Student: The target is a TlpA family protein disulfide reductase from Chryseobacterium. Where does our 65-residue minibinder sit on it?

Tutor: Across a strand, the loop after it and the C-terminal helix, with further contacts on helices nearer the N-terminus. All structures and binding effects we discuss are computed, not measured.

Student: Here is the target sequence: MKQTMKLNTFLILGFIFFQNFIFAKEKKLNSNDVNSELVSSLTGDDLIFVNEKREKIALSDLKGKVVFVNFWATWCRPCVEEMASINELKKKFKDKDIVFVMLNIEADLEKAKKFMVQRKLDLPVYVAGKTVSPDLFKNVVPTTLIYNKEGQLEGNIQGMMDFNDPKIYEAIKQLLEK

And the starting binder: ELAEVLARMSTKFLRELYRRVRAYMDEVSGRVGYLPPEIWYLYILLKRELLRRRRRAARGGRPAA

The two are predicted to dock like this:
């Protein structure tokens, strides 16, 4: 019986083709553009994080690890709604080469830490050590950036996602295995 | 499963699918406020398969230089 595989595959492909059917003649990339993007070395462009101890950590200092960066604010209800799923994801990767960076855009580490404690979330809080490029963060919260172990951007996820979905675990597991 | 399905598809089809998935992630999910986990998973698998094929082509189809 292959009901589950067939259904999930059809839903994914159908959704993508349906979207493209509605948006005919979008700006298209040729095969060279796709190849360039596949090997892009976009490394997060001097992302600097400040941890709870006020230590500066550059994204480049984290090569060798998958880096999960979540932009959030205490006033952002969708951000809060996905945090439980992020916390569960973090538990699944305990002792693995992955770093979670809950980057508070209000730039208030003490407030951000209290917020996590109050909600019983074991999520490490950070603030930005310098302005983040608009190419990476378009002032939409939540936004999640996921970098592979080589410091290359693998996901720029604008909006909520259920990070406790088994497919997310599988995707990150594959990034860890590179 | 999905990775095996992608491995059986033509490179031309995979490139087009990759382009469409990227467009959705870059231009749609932010406006909707949600990205389905299936879409990001598909993106990761597409990228891996296309890179795998590129590496195999470079190794096995190397022109005289």
């Amino acid at each position: 019986m292959k009901q589950t595989m067939k259904l999930n595959t059809f839903l994914i492909l159908g959704f993508i083709f349906f979207q493209n059917f509605i948006f005919a003649k979008e700006k298209k990339l040729n095969s060279n553009d796709v190849n360039s993007e596949l090997v892009s070395s976009l490394t997060g462009d001097d992302l600097i994080f400040v941890n709870e101890k006020r230590e500066k950590i550059a994204l480049s200092d984290l090569k060798g690890k998958v880096v999960f960066v979540n932009f959030w604010a205490t006033w952002c209800r969708p951000c809060v709604e996905e945090m439980a799923s992020i916390n569960e994801l973090k538990k699944k990767f305990k002792d693995k080469d992955i770093v979670f960076v809950m980057l508070n855009i209000e730039a208030d580490l003490e407030k951000a830490k209290k917020f996590m404690v109050q909600r019983k979330l074991d999520l490490p809080v950070y603030v930005a050590g310098k302005t983040v490029s608009p190419d990476l963060f378009k002032n939409v919260v939540p936004t999640t950036l996921i970098y592979n172990k080589e410091g290359q951007l693998e996901g720029n996820i604008q909006g909520m996602m259920d990070f406790n979905d088994p497919k997310i675990y599988e995707a990150i597991k594959q990034l860890l295995e590179k | 499963e999905l990775a095996e399905v992608l491995a059986r598809m033509s490179t031309k089809f995979l490139r087009e699918l990759y382009r469409r998935v990227r467009a959705y992630m870059d231009e749609v999910s932010g406006r909707v406020g949600y990205l389905p986990p299936e879409i990001w998973y598909l993106y990761i698998l597409l990228k891996r398969e296309l890179l795998r094929r590129r590496r195999r082509a470079a190794r096995g189809g190397r022109p005289a230089a």

Each variant is compared with the reference, the best design so far. What does E1M+L17F do to the starting binder?

Tutor: It is predicted to be harmless, and the reference stays. M1 only grazes target K6. In helix 2, F17 keeps leucine's contact with target L13 and reaches I16, but binder S29 loses a hydrogen bond to the target Q158 backbone. The extra hydrophobic contact brings no net benefit.

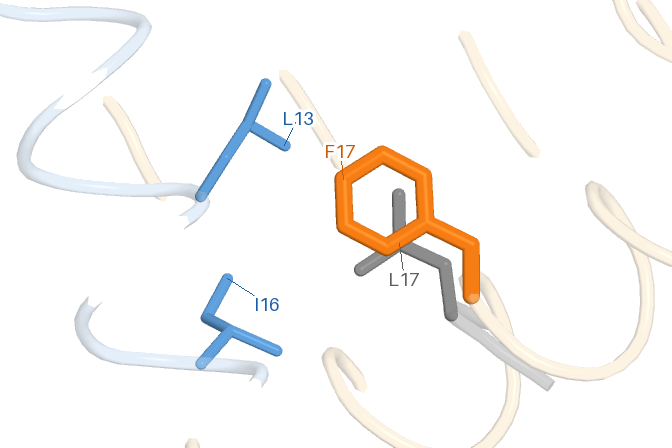
L17F beside target L13 and I16, with the old side chain gray, the new one orange and target residues blue. Dashes in these pictures mark polar contacts in a single prediction; the text counts only contacts that most of the models share.

Student: What about R19L+G33I?

Tutor: That is a much poorer predicted binder, with no reliable pose. In the reference, binder R19 lies against target K28 and L29, while the loop residue G33 forms a backbone hydrogen bond with target M160. A branched isoleucine might strain that loop, but this pair cannot separate the mutations.

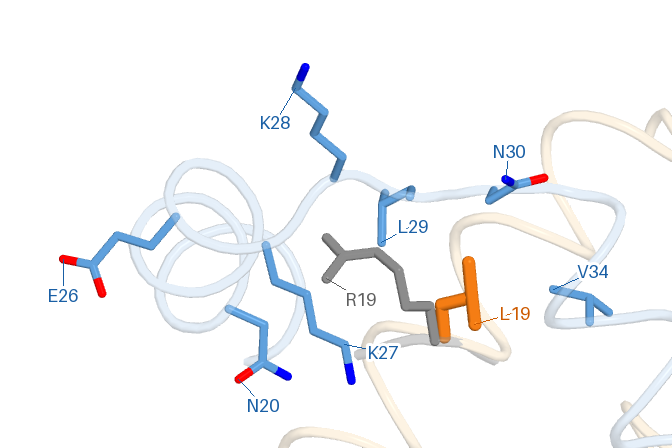
R19L near target K28, L29, N30 and V34.

Student: And L35M+I44F?

Tutor: The pair is predicted to be helpful and becomes the reference. In the loop, M35 keeps leucine's contacts with target I157 and M161 and its backbone bond to M160. In helix 3, F44 trades target E154 for L175 while keeping A171, plausibly a better setting for a hydrophobic side chain. Binder Y41 also gains a hydrogen bond to target Q174. Neither mutation can take the credit alone.

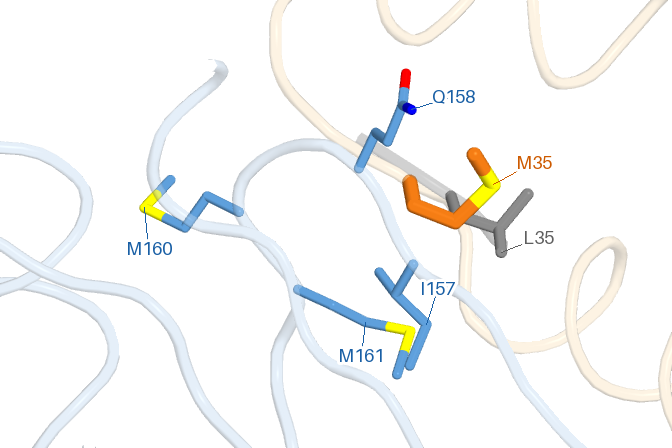
L35M with target I157, Q158, M160 and M161.

Student: How does R19L+W40L fare?

Tutor: It is predicted to be very harmful. L19 keeps target V34 and adds L29. In helix 3, W40 spans target I146, G155, I157, M161, I168 and A171, whereas L40 reaches only I157 and M161. I infer that leucine leaves this hydrophobic pocket underfilled.

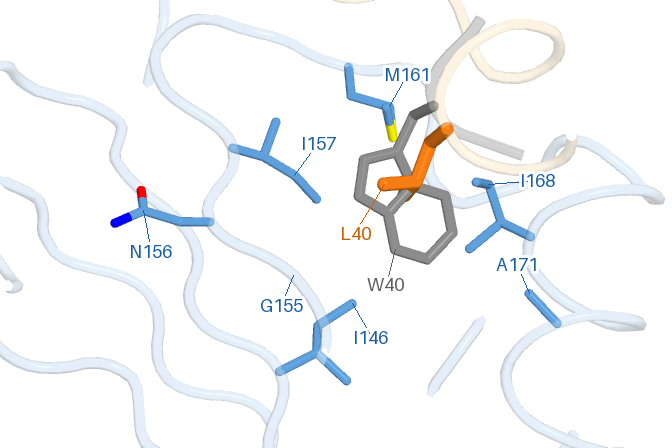
W40L among target I146, I157, M161, I168 and A171.

Student: What happens with E27I+Y41T?

Tutor: This variant is a far poorer predicted binder, and its placement is uncertain. The reference rests E27 on target F23, and lays Y41 along target K167, E170 and A171 with a hydrogen bond to Q174. Threonine is probably too short to cover that stretch, though E27I could contribute.

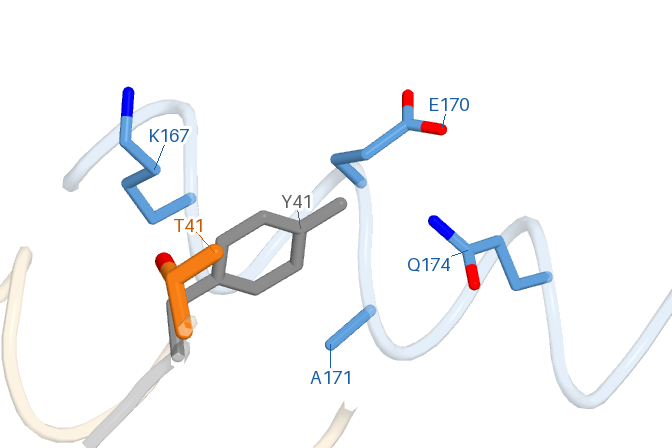
Y41T, overlaid on the reference pose, near target K167, E170, A171 and Q174.

Student: And E27Q+L45V?

Tutor: Predicted binding is essentially unchanged, so we keep the reference. Q27 loses the contact with target F23, and V45 loses leucine's faint touch on target Q174. Neither contact seems important.

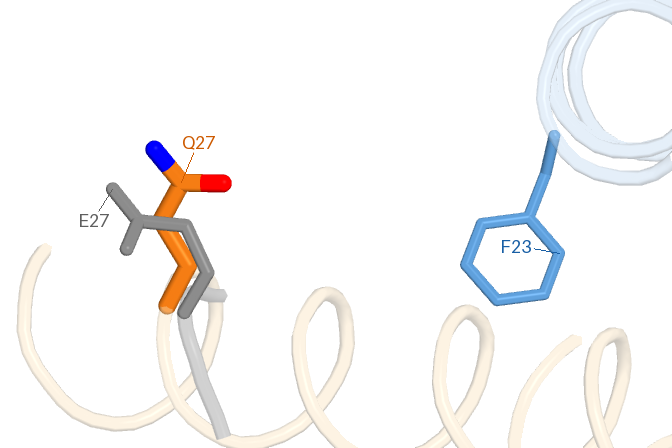
E27Q near target F23.

Student: What about E27M+Y41Q?

Tutor: That is predicted to be strongly harmful, with no trustworthy pose. Since binder position 27 can give up target F23, suspicion falls on Y41Q. Glutamine can form hydrogen bonds, but lacks tyrosine's broad ring for lying against the target helix.

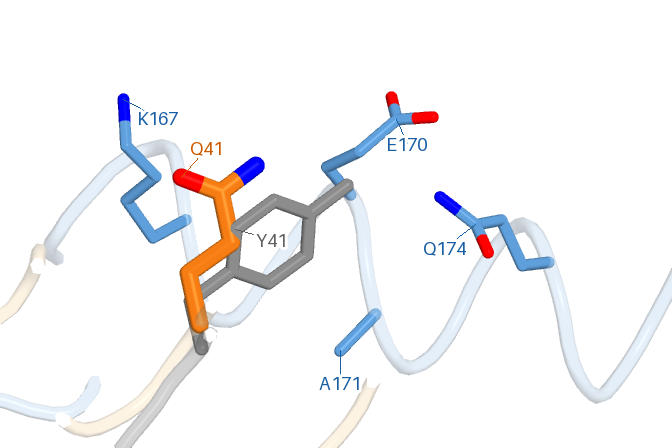
Y41Q, overlaid on the reference pose, beside target K167, E170, A171 and Q174.

Student: What does V21I+M25S do?

Tutor: It gives a poorer predicted binder. In helix 2, V21 and M25 only brush target I16 and N156, respectively, and their replacements make no steady contact. Binder Y24 also loses target F15, and binder P37 loses target M161. Serine may weaken the helix or its packing, but the contacts do not settle the cause.

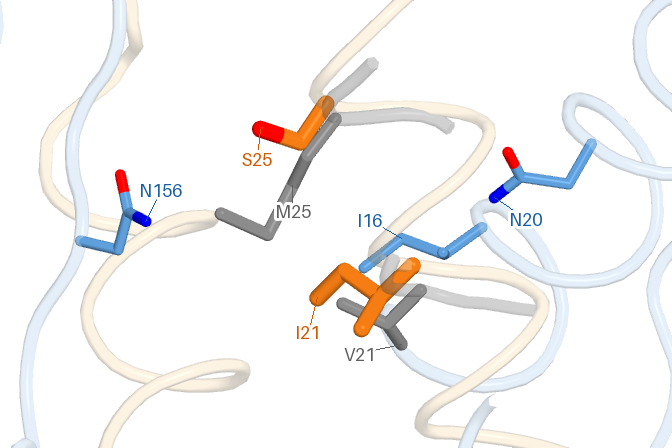
V21I+M25S near target I16, N20 and N156.

Student: And R19L+G33E?

Tutor: This pair is predicted to be harmless, leaving the reference in place. L19 touches target L29 and V34, and E33 preserves the backbone bond to target M160. So binder position 33 need not be glycine. With R19L tolerated here, G33I and W40L become the likelier causes of those earlier losses.

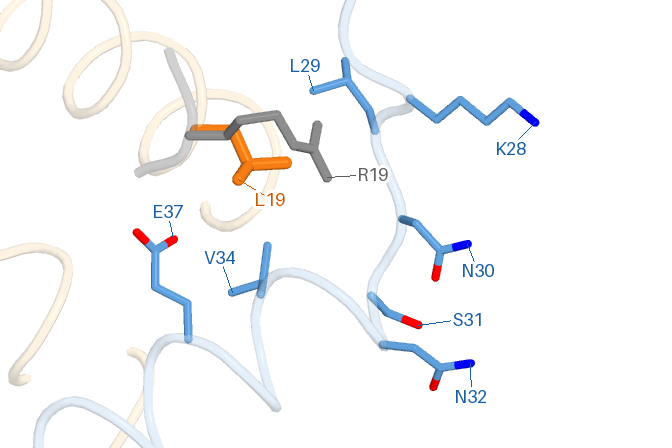
R19L beside target K28, L29, V34 and E37.

Student: What about F44T+K47R?

Tutor: The variant is a much poorer predicted binder and has no dependable pose. Threonine would cover less of target A171 and L175 than F44 does. Further along helix 3, K47 contacts target E154 and donates hydrogen bonds to S41 and the L153 backbone. Arginine keeps the charge, but its wider tip may not fit. Either mutation could be responsible.

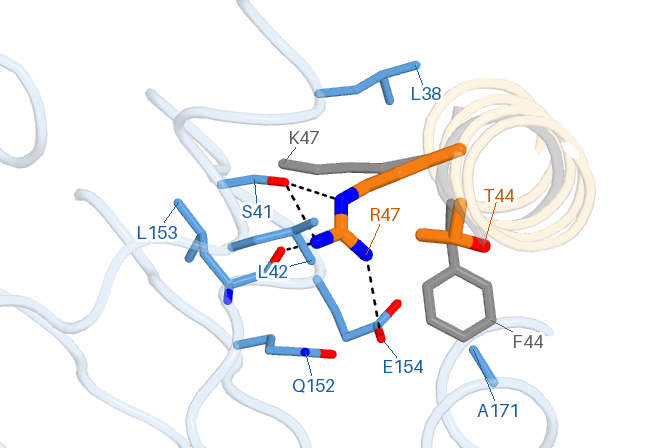
F44T+K47R near target S41, L153, E154 and A171.

Student: How about R22K+R54L?

Tutor: It is a better predicted binder, and both mutations carry into the new reference. K22 only grazes target E37, where R22 makes a salt bridge, and position 54 shifts from target L38 to N35. Elsewhere, binder F13, R15 and Y18 gain contacts with target F17, S31 and L38, respectively. Helix 2 may settle better, though the mutated residues' own contacts do not explain the gain.

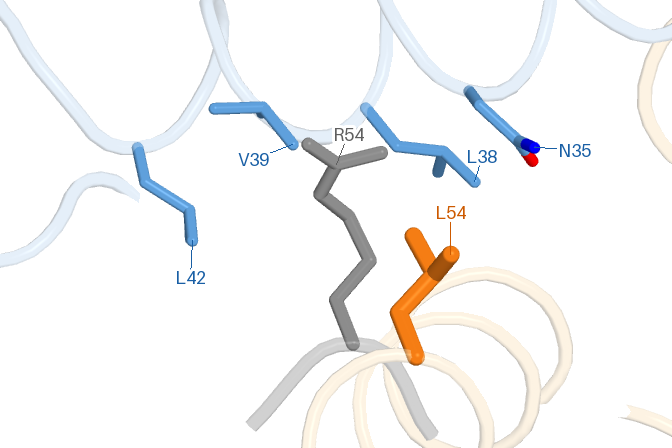
R54L near target N35, L38, V39 and L42.

Student: What comes of P37K+K47N?

Tutor: It is predicted to be very harmful, and no pose is convincing. Binder P37 sits against target M161, D165 and I168 at the start of helix 3, where proline's rigidity may help. Asparagine at 47 is probably too short for lysine's bonds to target S41 and L153. Both variants that replace K47 fare badly, but each carries another mutation.

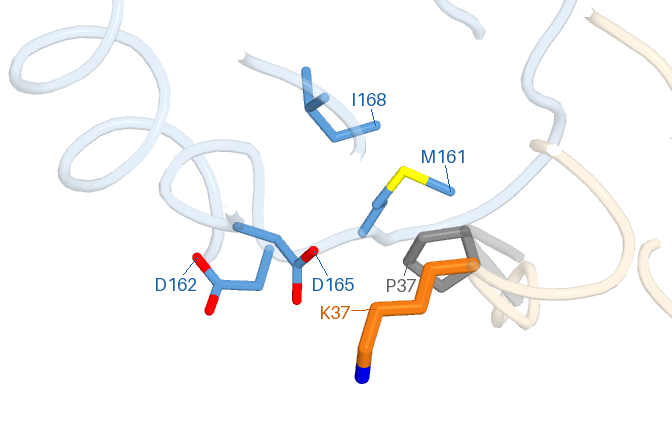
P37K beside target M161, D162, D165 and I168.

Student: And F13W+Y41L?

Tutor: Again we get a far poorer predicted binder. W13 loses phenylalanine's contact with target F17. L41 holds only target K167, giving up E170, A171 and the hydrogen bond to Q174. Together with the threonine and glutamine variants, this suggests that position 41 needs tyrosine's size and shape, although F13W may share the blame.

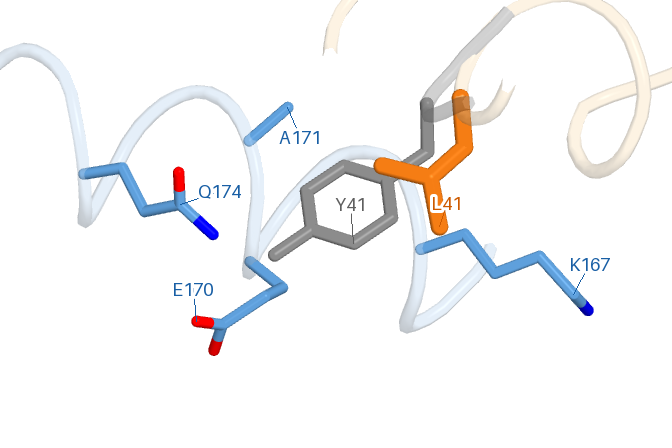
Y41L with target K167, E170, A171 and Q174.

Student: What does R20G+L45Q do?

Tutor: It is predicted to be harmless, and is not carried forward. G20 drops arginine's contact with target N20, while Q45 gains a hydrogen bond to target Q174. The effects may cancel, or both may be small.

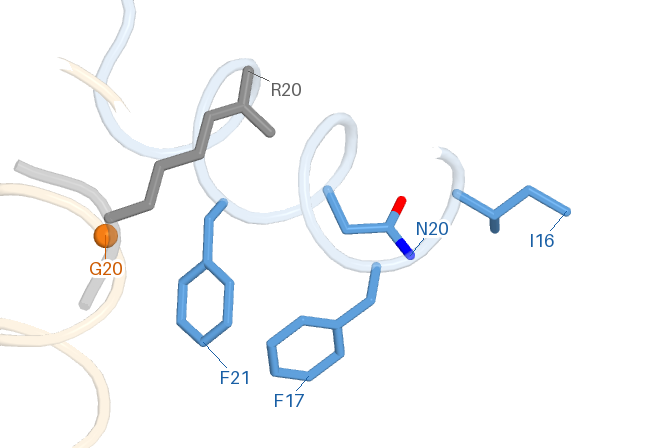
R20G near target I16, F17, N20 and F21.

Student: What about F13L+R15F?

Tutor: That is predicted to be harmful. L13 no longer reaches target F17. F15 keeps target V34 and adds L38, but loses arginine's contact with S31 and hydrogen bond to N35. Both replacements at binder position 13 lose target F17, so that aromatic pairing may matter, as may the polar tip at 15.

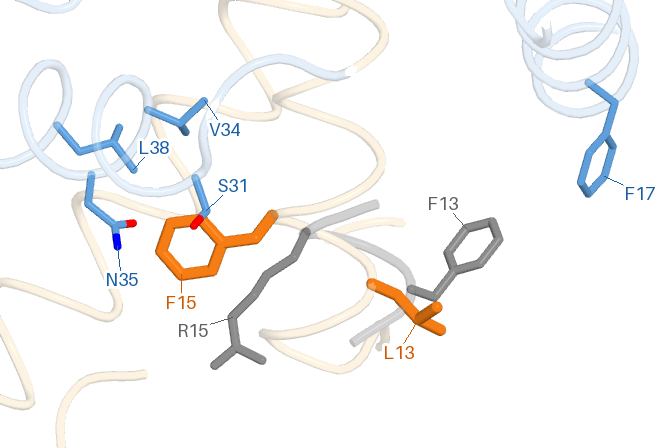
F13L+R15F near target F17, S31, V34, N35 and L38.

Student: And S29A+W40F?

Tutor: This is predicted to be helpful, and it becomes the reference. A29 only skims target Q158 and G159, where serine rests on Q158, but alanine generally favors a helix. F40 gives up target G155 and A171 while keeping I146, I157 and I168. Leucine misses I146 and I168, so an aromatic ring seems to provide the needed reach. The gain could come from either mutation.

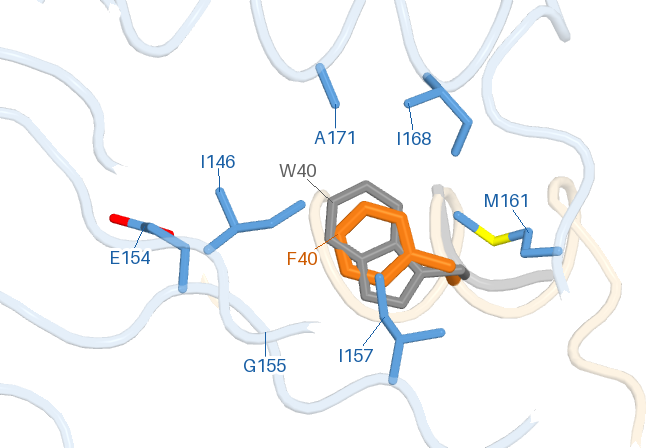
W40F among target I146, G155, I157, I168 and A171.

Student: What about E1Q+R19L?

Tutor: Predicted binding stays about level, and so the reference stands. Q1 loses a faint contact with target M5. L19 gives up target K28, N30 and a hydrogen bond to the L29 backbone, but still touches L29 and adds V34. Hydrophobic contact may compensate for the lost bond.

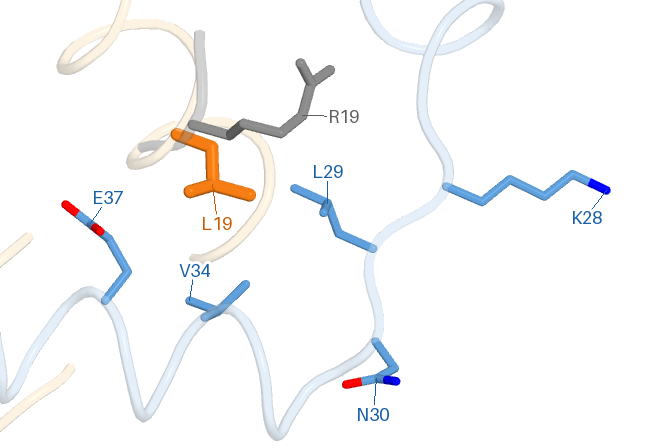
R19L with target K28, L29, N30, V34 and E37.

Student: Which design is best overall?

Tutor: The one carrying R22K+S29A+L35M+W40F+I44F+R54L. It is a far better predicted binder than the start, with a confidently modelled interface, in which binder K22 does form a salt bridge with target E37.

Its sequence is: ELAEVLARMSTKFLRELYRRVKAYMDEVAGRVGYMPPEIFYLYFLLKRELLRRLRRAARGGRPAA

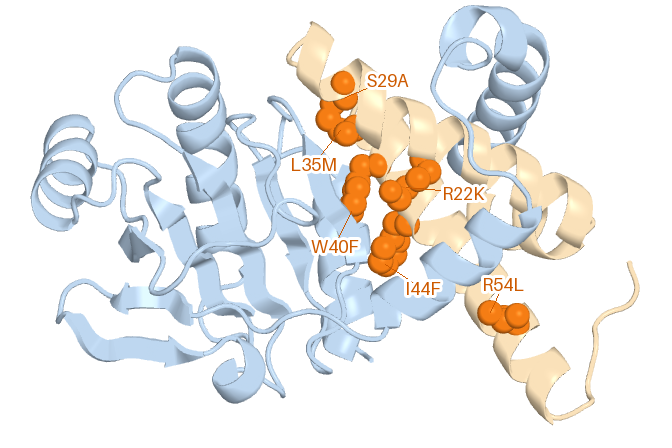
The final complex, with the target pale blue, the binder pale orange and side chains that differ from the start as orange spheres.

Student: So what does this target want from a binder?

Tutor: The predictions favor an aromatic face on binder helix 3: F40 in the pocket of target I146, I157 and I168, Y41 along target K167, E170 and A171, and F44 over target A171 and L175. They also favor keeping P37 against target M161 and I168, and a lysine at 47 to reach target S41 and the L153 backbone.

In the binder loop, positions 33 and 35 pair with the target M160 backbone, and a hydrophobic side chain at 35 covers target I157 and M161. Binder Y18, L50 and L51 cover target L38. Positions 1, 19, 20, 27 and 45 tolerate at least some change.

The predictions argue against leucine at 40, smaller nonaromatic residues at 41 and isoleucine at 33. They also caution against threonine at 44, replacing P37 or K47, and disturbing F13, R15, V21 or M25. Because the mutations come in pairs, these preferences for individual positions remain inferences.